Target, a cyanobacterial (Cyanophyceae) ester cyclase or possibly one domain of it: MMYTQQTDYKTVIRDRFYHQAVDGNHLELIDEIFSPDCKFYASGEQEAVGRDAFKDYLSLFREALNFRHSVDDQIAEGDKVTTRWTVRGKHTKSLLGYEGRGNEVLYSGISIFEFNGSGQVVEVWSAFDQLGLHKQLGAAEPTPF

Starting antibody Fv: VH: QVQLQQSGPELVRPGASVKMSCKASGYIVESDAMHWVKQRPGQALEWIGMIIDGLGLNTLNQKFRGKATLNVDKSSNTAYMQLSSLTSEDSAVYYCARLYNEFDYWGQGTTLTVSS VL: DIQMTQSPASLSASVGETVTITCRASENIRNNLTWYQQKQGKSPQLLVYNANKLKEGVPSRFSGSGSGTQFSLKINSLQPEDFGGYFCQHDRKQPITFGGGTKLEVK

A model of the two together, with the target as the first chain:
């Protein structure tokens, strides 16, 4: 089997980031995977947050949802890896202003990771089903008009 | 303070292999990228590759695939580069470097002379 | 691969003059550009990172500018210790590549 740079990057994202750092709660790996100057763009946001804020965000969601990610697909080209993922969890603590009711949550998204010359991630762009998540957390359904 | 101490000069025959070391202090070599760079007089510097041992990430410039091999020994906090099938084109100064924004550190260089 | 075209390859100047060295990248590298000084027989020494950020301890007569594909290193009021080699480097993506260098010599 022939290894390529893109195969190595996909493995870092699938195994080291999703499996170990996020799902395994080893957030110290974030410091190894992501540049200190990494810019994280949440779904629809024009302003990036930094690496420390991103770790806080992951901790908050993990605590409230006790979530797990499945990496459903990965596409790599050049210095970028795109990952389509699904989160499964249980809403047990306050999140985004909604109290936990113990209900299951299921939502999906896509994240694009960009690597620099030192093999660290320097930008992440994500889009996920925000409306679906808010509905599952307890938001009223949107009025059609 | 971060220091990168490289092994001494090497004089070798064509066709041989050489293994160079880069011992780090004040910095955990496993946790960040260690880069290797080739410098020949009259030519631009060439990036050989890098290793982040803690992530299992080991990448080489296409030009150096089959030529260079990068490793880390965690217990001695030392990075290694092996060059194989040496030719006169491999005669150069080789640097190990940490390239990390304002925390950019280079070893003193290892001179390799490949002589028939 | 991203090619870094550095100019001039050599430059003669007198103490007190102001000089500018340029690097052009073959594609957008944002601000991922580093400038080094290298004295003969010595390791490279960082001057500027992220295109325009001066490393602590580097004299303020050095400045970097540019973004995207065009970058410059400016040295105001040259001092005797400023003569030597200079080169740029990008780390936007692998492989990392370097400018061809500029030899700055006393006139």
């Amino acid at each position: 089997m022939m290894y390529t740079q893109q195969t190595d990057y996909k493995t870092v994202i699938r195994d080291r980031f999703y499996h170990q750092a996020v799902d395994g709660n080893h957030l110290e790996l974030i410091d190894e995977i992501f540049s200190p100057d990494c810019k994280f763009y949440a779904s629809g946001e024009q302003e990036a947050v930094g690496r420390d804020a991103f770790k806080d965000y992951l901790s908050l969601f993990r605590e409230a949802l006790n979530f797990r990610h499945s990496v459903d697909d990965q596409i790599a080209e050049g210095d970028k890896v795109t990952t389509r993922w699904t989160v499964r969890g249980k809403h047990t603590k306050s999140l985004l202003g909604y109290e936990g009711r113990g209900n299951e949550v299921l939502y999906s998204g896509i994240s694009i990771f960009e690597f620099n010359g030192s093999g660290q991630v320097v930008e992440v762009w994500s889009a996920f089903d925000q409306l679906g998540l808010h509905k599952q957390l307890g938001a009223a359904e949107p009025t059609p008009f | 303070q971060v220091q990168l101490q490289q092994s001494g000069p090497e004089l070798v025959r064509p066709g041989a292999s050489v293994k160079m070391s880069c011992k780090a202090s004040g910095y955990i070599v496993e946790s960040d990228a260690m880069h290797w760079v080739k410098q020949r007089p009259g030519q631009a510097l060439e990036w050989i590759g890098m290793i982040i041992d803690g992530l299992g990430l080991n990448t080489l410039n296409q030009k150096f695939r089959g030529k260079a091999t990068l490793n880390v020994d965690k217990s001695s906090n030392t990075a290694y580069m092996q060059l194989s099938s040496l030719t006169s084109e491999d005669s150069a100064v080789y640097y190990c470097a940490r390239l990390y924004n304002e925390f950019d550190y280079w070893g003193q260089g290892t001179t390799l002379t490949v002589s028939s | 691969d991203i090619q870094m075209t550095q100019s001039p390859a050599s430059l003669s100047a007198s103490v007190g003059e102001t000089v500018t060295i340029t690097c052009r990248a073959s594609e957008n590298i944002r601000n991922n550009l580093t400038w080094y000084q290298q004295k003969q027989g010595k390791s490279p020494q960082l001057l500027v990172y992220n295109a325009n950020k001066l490393k602590e301890g580097v004299p303020s007569r050095f400045s970097g500018s540019g973004s995207g594909t065009q970058f410059s290193l400016k040295i105001n009021s040259l001092q005797p210790e400023d003569f030597g080699g200079y080169f740029c480097q990008h780390d936007r993506k692998q492989p990392i590549t370097f400018g061809g260098g500029t030899k700055l010599e006393v006139k």

The site combined helical residues such as Q5, D8, Y9, R16, E32 and I33 with strand residues E114 and E123 and loop residues P36, D79, G117 and S118. Both antibody chains met the G117–S118 turn, while CDR-H2 lay against the helices.

Binder residues carry H: (heavy) or L: (light), target residues have no prefix, and numbering is sequential along each chain. Every structure and effect here was computed by a model, and nothing was measured in a lab. Each design was compared with the parent, the best design up to that point.

## Design 1: H:I52S and L:I96Y

H:I52, in CDR-H2, only grazed S118 and G119, while L:I96, in CDR-L3, packed against G117. Replacing them with serine and tyrosine was predicted to be very harmful. The model could not place the antibody confidently. Tyrosine may have been too large for the space beside the turn, though the serine could also have contributed.

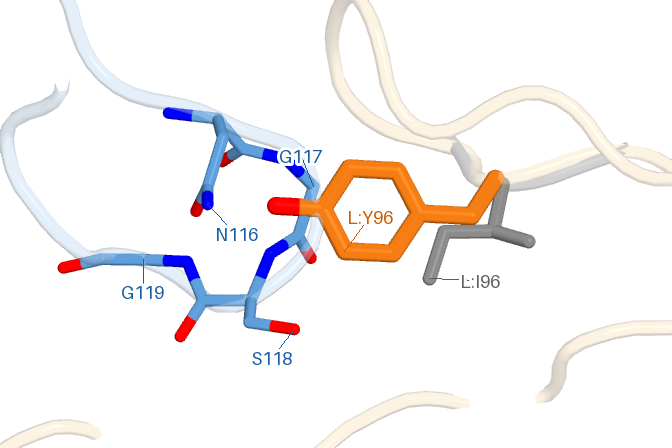
L:I96Y laid onto the parent's pose near N116 to G119, with the old side chain gray, the new one orange and target residues blue. Dashes in these pictures mark polar contacts in a single prediction; some don't hold up in repeat predictions, and the text doesn't count them.

## Design 2: H:G54L and H:L55W

In CDR-H2, the backbone of H:G54 hydrogen-bonded to R16, and H:L55 rested on E32 and I33. Enlarging both was predicted to weaken binding greatly. No reliable pose emerged, perhaps because two bulky neighbors crowded the loop against the helices.

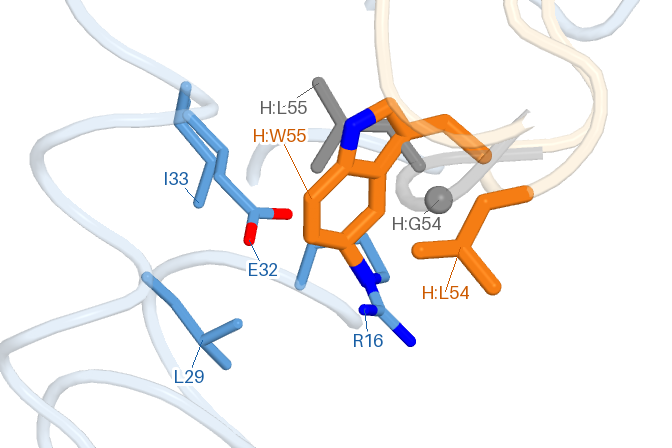
H:G54L and H:L55W with target R16, L29, E32 and I33.

## Design 3: H:Y100D and H:N101R

These replacements fell in CDR-H3, where H:Y100 packed on P36 and H:N101 brushed D37. The design was predicted to bind more tightly and became the parent.

H:R101 formed a salt bridge with D37, H:D100 had no steady target contact, and H:L55 gained packing on R16. Arginine's reach and positive charge probably suited the acidic loop, although the two replacements were not tested separately.

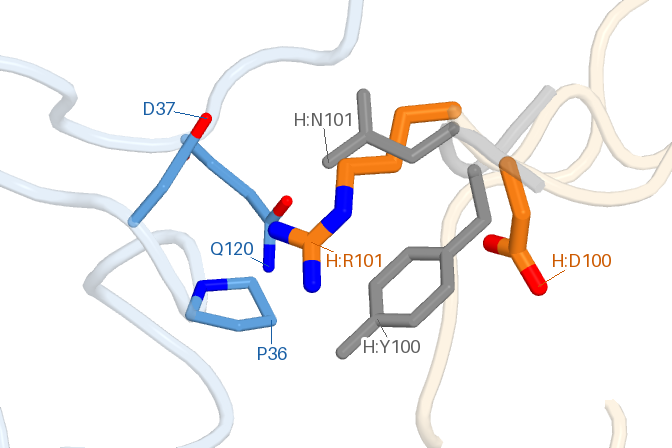
H:Y100D and H:N101R with target P36, D37 and Q120.

## Design 4: L:R30K and L:I96F

L:R30, in CDR-L1, made salt bridges with E114 and E123, and L:I96 sat against G117. The pair of replacements was predicted to be very harmful, and the model found no pose it trusted. Since lysine preserved the charge, suspicion fell mainly on a second aromatic ring at L:96.

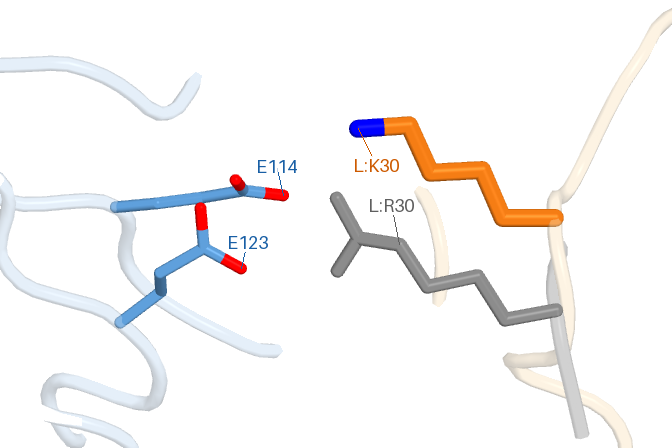
L:R30K with target E114 and E123.

## Design 5: H:L57H and H:T59N

H:L57, in CDR-H2, lay across D8, Y9, V12 and G119, while H:T59 made only glancing contact with Q5 and D8. With histidine and asparagine there, the antibody was predicted to bind far more weakly. Its placement became uncertain. Leucine had much more contact to lose, and a polar ring was probably a poor match for Y9 and V12.

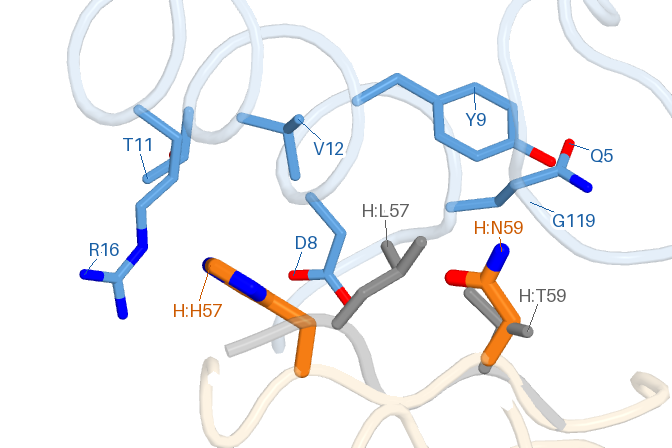
H:L57H and H:T59N laid onto the parent's pose near target Q5, D8, Y9, T11, V12, R16 and G119.

## Design 6: H:L55T and L:Q94D

H:L55 packed on R16, E32 and I33. L:Q94, in CDR-L3, hydrogen-bonded to Q5 and the G117 backbone, and also packed on G117. Shortening both was predicted to weaken binding sharply, leaving no dependable pose. Threonine may have covered too little of the helices, and aspartate lacked glutamine's reach and side-chain hydrogen-bond donor. Either could have been responsible.

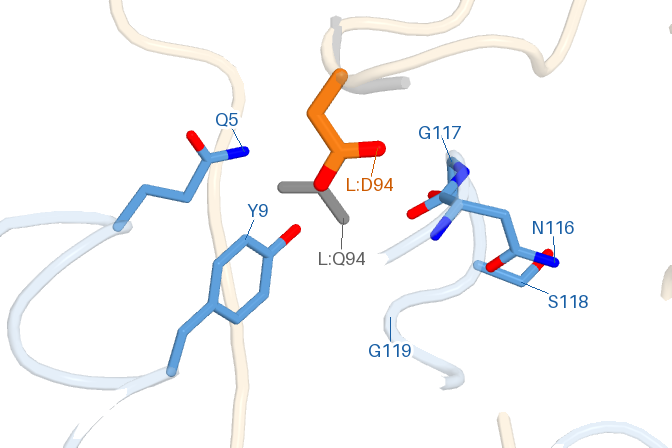
L:Q94D laid onto the parent's pose near target Q5, Y9 and N116 to G119.

## Design 7: H:L57R and L:I96Y

Arginine replaced the leucine covering D8, Y9, V12 and G119, and tyrosine replaced the isoleucine on G117. This combination was predicted to be very harmful, with no credible pose. Arginine might have paired with D8, but it also brought charge to a largely nonpolar patch. With tyrosine at L:96 again, its own effect could not be judged.

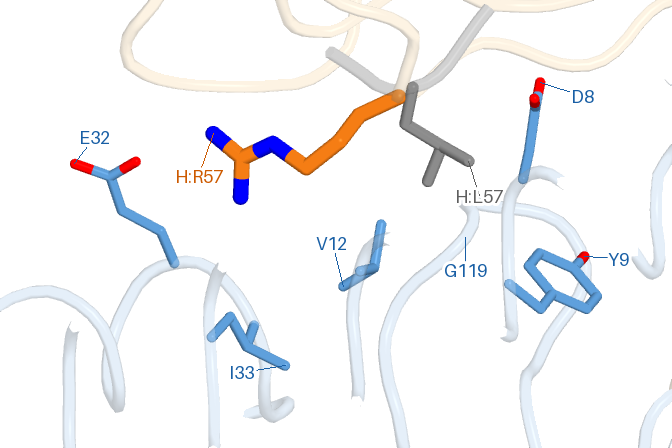
H:L57R laid onto the parent's pose near target D8, Y9, V12, E32, I33 and G119.

## Design 8: L:R92F and L:K93H

In CDR-L3, L:R92 formed salt bridges with D79 and E114 and packed on E114, despite lying near the like-charged K80. L:K93 leaned on D79. The design was predicted to bind much more weakly.

The antibody shifted: L:F92 grazed N25, S59 and E63, L:H93 packed on E63, and H:M50 left S118. Removing two positive charges probably released the light chain from its acidic patch.

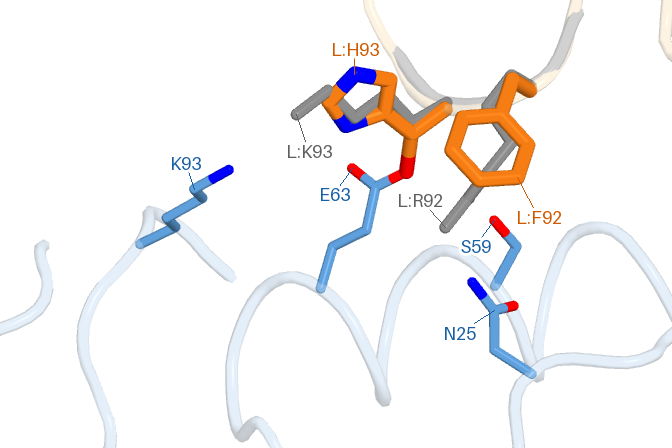
L:R92F and L:K93H, with the old binder laid onto the new pose, near the target's N25, S59, E63 and K93.

## Design 9: H:L57P and L:D91L

H:L57 covered its patch around Y9, and L:D91, in CDR-L3, made a backbone-to-backbone hydrogen bond with G117. Proline and leucine together were predicted to weaken binding greatly.

H:P57 kept Y9, V12 and G119 but lost D8. L:L91 kept the backbone bond and added packing on G117, and the H:L99 backbone bonded to S118. However, the pose shifted, breaking the H:H35 hydrogen bond to S118 and the packing of H:L55 on I33 and L:R92 on E114. Proline's constrained backbone was the likelier cause, since L:91 itself had gained contact.

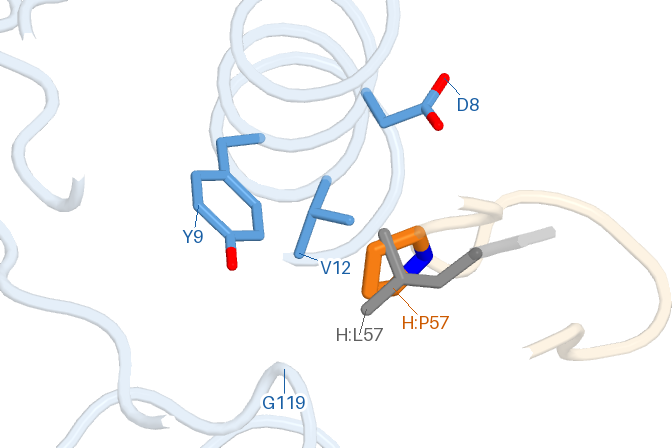
H:L57P with target D8, Y9, V12 and G119.

## Design 10: L:D91N and L:Q94N

Both original residues hydrogen-bonded to the G117 backbone, and L:Q94 also reached Q5. Two asparagines were predicted to be harmful, though less severely than the preceding pair.

L:N91 added hydrogen bonds to G117 and S118, and D37 gained contacts with H:R101 and L:N50. But L:N94 held only Q5, while L:R92 and L:K93 lost their packing on E114 and D79. Asparagine was probably too short to span Q5 and G117, and new bonds elsewhere did not compensate.

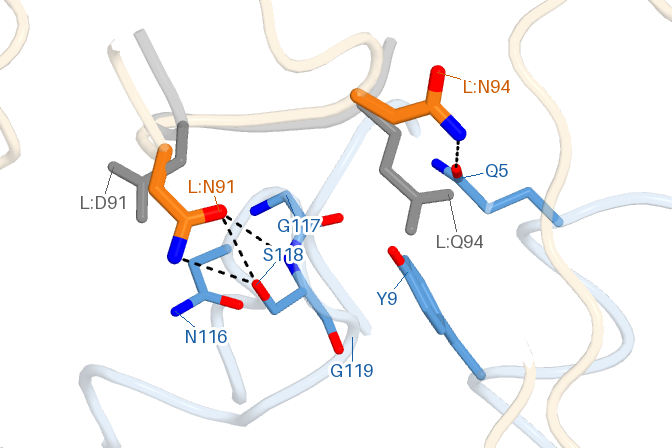
L:D91N and L:Q94N with target Q5, Y9 and N116 to G119.

## Design 11: H:I52H and H:G54S

In this parent, H:I52 skimmed S118 and G119, and H:G54 only lightly touched R16 and E32. The replacements were predicted to strengthen binding, and both were carried forward.

H:S54 hydrogen-bonded to R16 through its backbone and also bonded to E32. H:H52 just brushed E32, and L:N50 gained a hydrogen bond to D37. Serine plausibly supplied a useful hydroxyl without leucine's bulk, although histidine may have shared the credit.

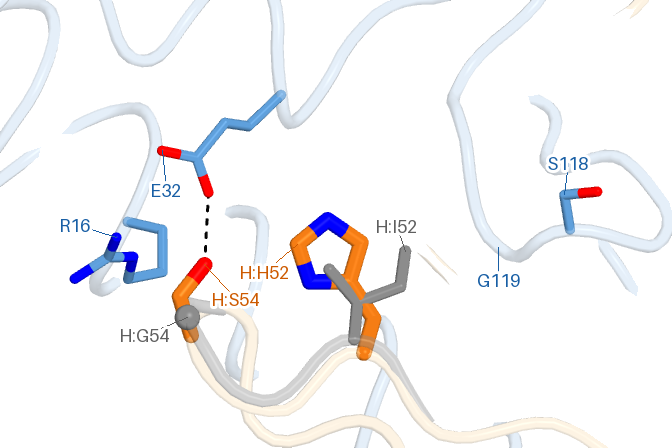
H:I52H and H:G54S with target R16, E32, S118 and G119.

## Design 12: H:S31H and L:D91I

H:S31, in CDR-H1, scarcely reached E32, and L:D91 held G117 through its backbone alone. This design was predicted to bind more tightly, making it the new parent.

H:H31 hydrogen-bonded to E32 and packed against it. L:I91 retained the backbone bond and added packing on G117. The H:L99 backbone gained a bond to S118, while L:R30 lost its bridge to E123. Histidine's longer reach and a nonpolar cover for the turn could each have helped. Leucine at L:91 had made the same contacts in design 9, adding to the suspicion of proline there.

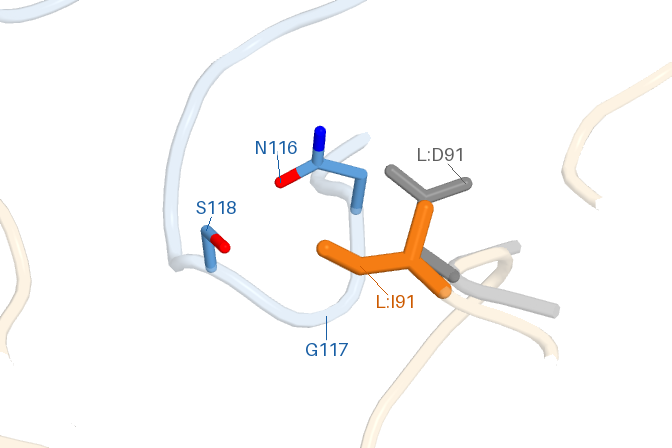
L:D91I with target N116, G117 and S118.

## Design 13: H:F103L and L:R30K

H:F103, in CDR-H3, had no lasting target contact, and L:R30 now bridged only to E114. The replacements were predicted to be harmless but brought no gain, so the parent stayed. H:L103 remained out of contact, while L:K30 paired with both E114 and E123. Lysine's acceptability here pointed further toward L:I96F as the trouble in design 4.

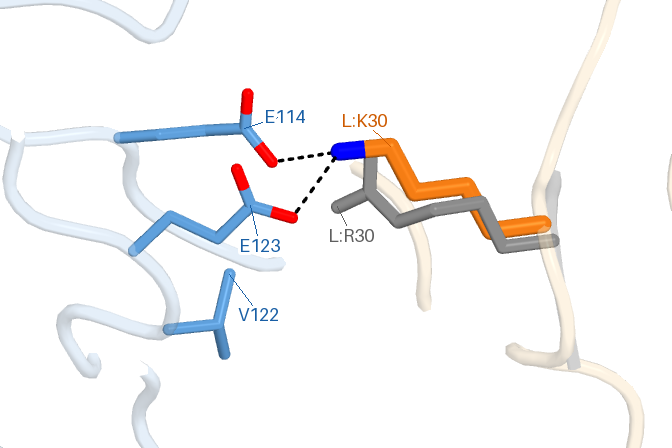
L:R30K with target E114, V122 and E123.

## Design 14: H:L55W and H:G56K

H:L55 rested on R16, E32 and I33, and its neighbor H:G56 grazed D8. Tryptophan and lysine were predicted to weaken binding severely.

H:W55 added V12 to those contacts and L:R30 regained E123, but H:K56 still only grazed D8. Both H:H31 and H:S54 lost their hydrogen bonds to E32, and H:L57 lost V12. The large ring probably displaced its neighbors, though losing glycine's flexibility may also have mattered.

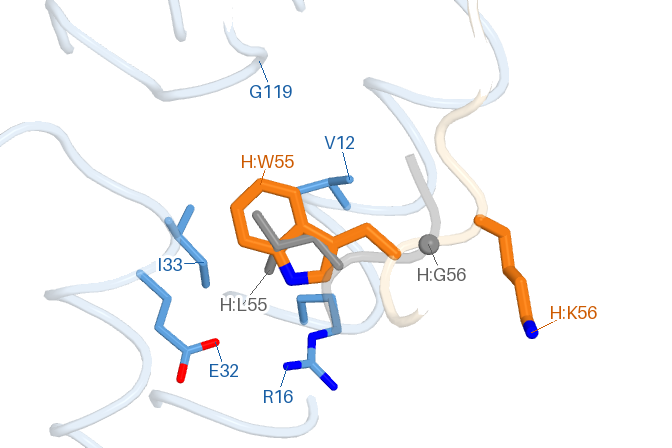
H:L55W and H:G56K with target V12, R16, E32, I33 and G119.

## Design 15: L:R30K and L:K93R

L:R30 paired with E114, and L:K93 packed on D79. Swapping their residue types was predicted to leave binding about the same, and the parent was kept. L:K30 again bridged to E114 and E123, and L:R93 still packed on D79. Either long, positive side chain seemed adequate at these positions.

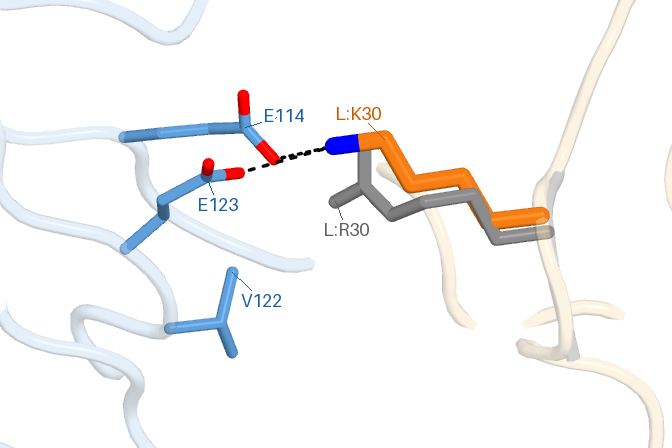
L:R30K with target E114, V122 and E123.

## What the predictions favored

Design 12 was the best overall, carrying H:S31H, H:I52H, H:G54S, H:Y100D, H:N101R and L:D91I. It had a confidently modelled interface and was predicted to bind far more tightly than the starting antibody.

Final sequence: VH: QVQLQQSGPELVRPGASVKMSCKASGYIVEHDAMHWVKQRPGQALEWIGMIHDSLGLNTLNQKFRGKATLNVDKSSNTAYMQLSSLTSEDSAVYYCARLDREFDYWGQGTTLTVSS VL: DIQMTQSPASLSASVGETVTITCRASENIRNNLTWYQQKQGKSPQLLVYNANKLKEGVPSRFSGSGSGTQFSLKINSLQPEDFGGYFCQHIRKQPITFGGGTKLEVK

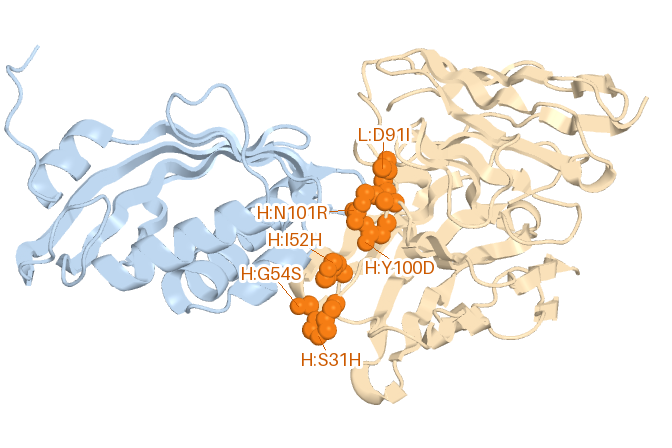
The final complex, with the target pale blue, the binder pale orange and side chains that differ from the start as orange spheres.

The predictions favored a close fit around the G117–S118 turn. H:A33, H:H35, H:M50 and the H:L99 backbone met S118. Isoleucines at L:91 and L:96 covered G117, and glutamine at L:94 linked it to Q5.

Against the helices, they favored medium-sized nonpolar leucines at H:55 and H:57, with hydrogen-bonding partners for E32 and R16 from histidine at H:31 and small, polar serine at H:54. The acidic rim suited positive side chains: arginine at H:101 for D37, arginine at L:92 for D79 and E114, and arginine or lysine at L:30 and L:93.

Because replacements came in pairs, the warnings remained inferences. The predictions argued against aromatic rings at L:96, extra bulk across H:54 to H:56, threonine at H:55, polar residues or proline at H:57, shortening L:Q94, and removing the positive charges at L:92 and L:93.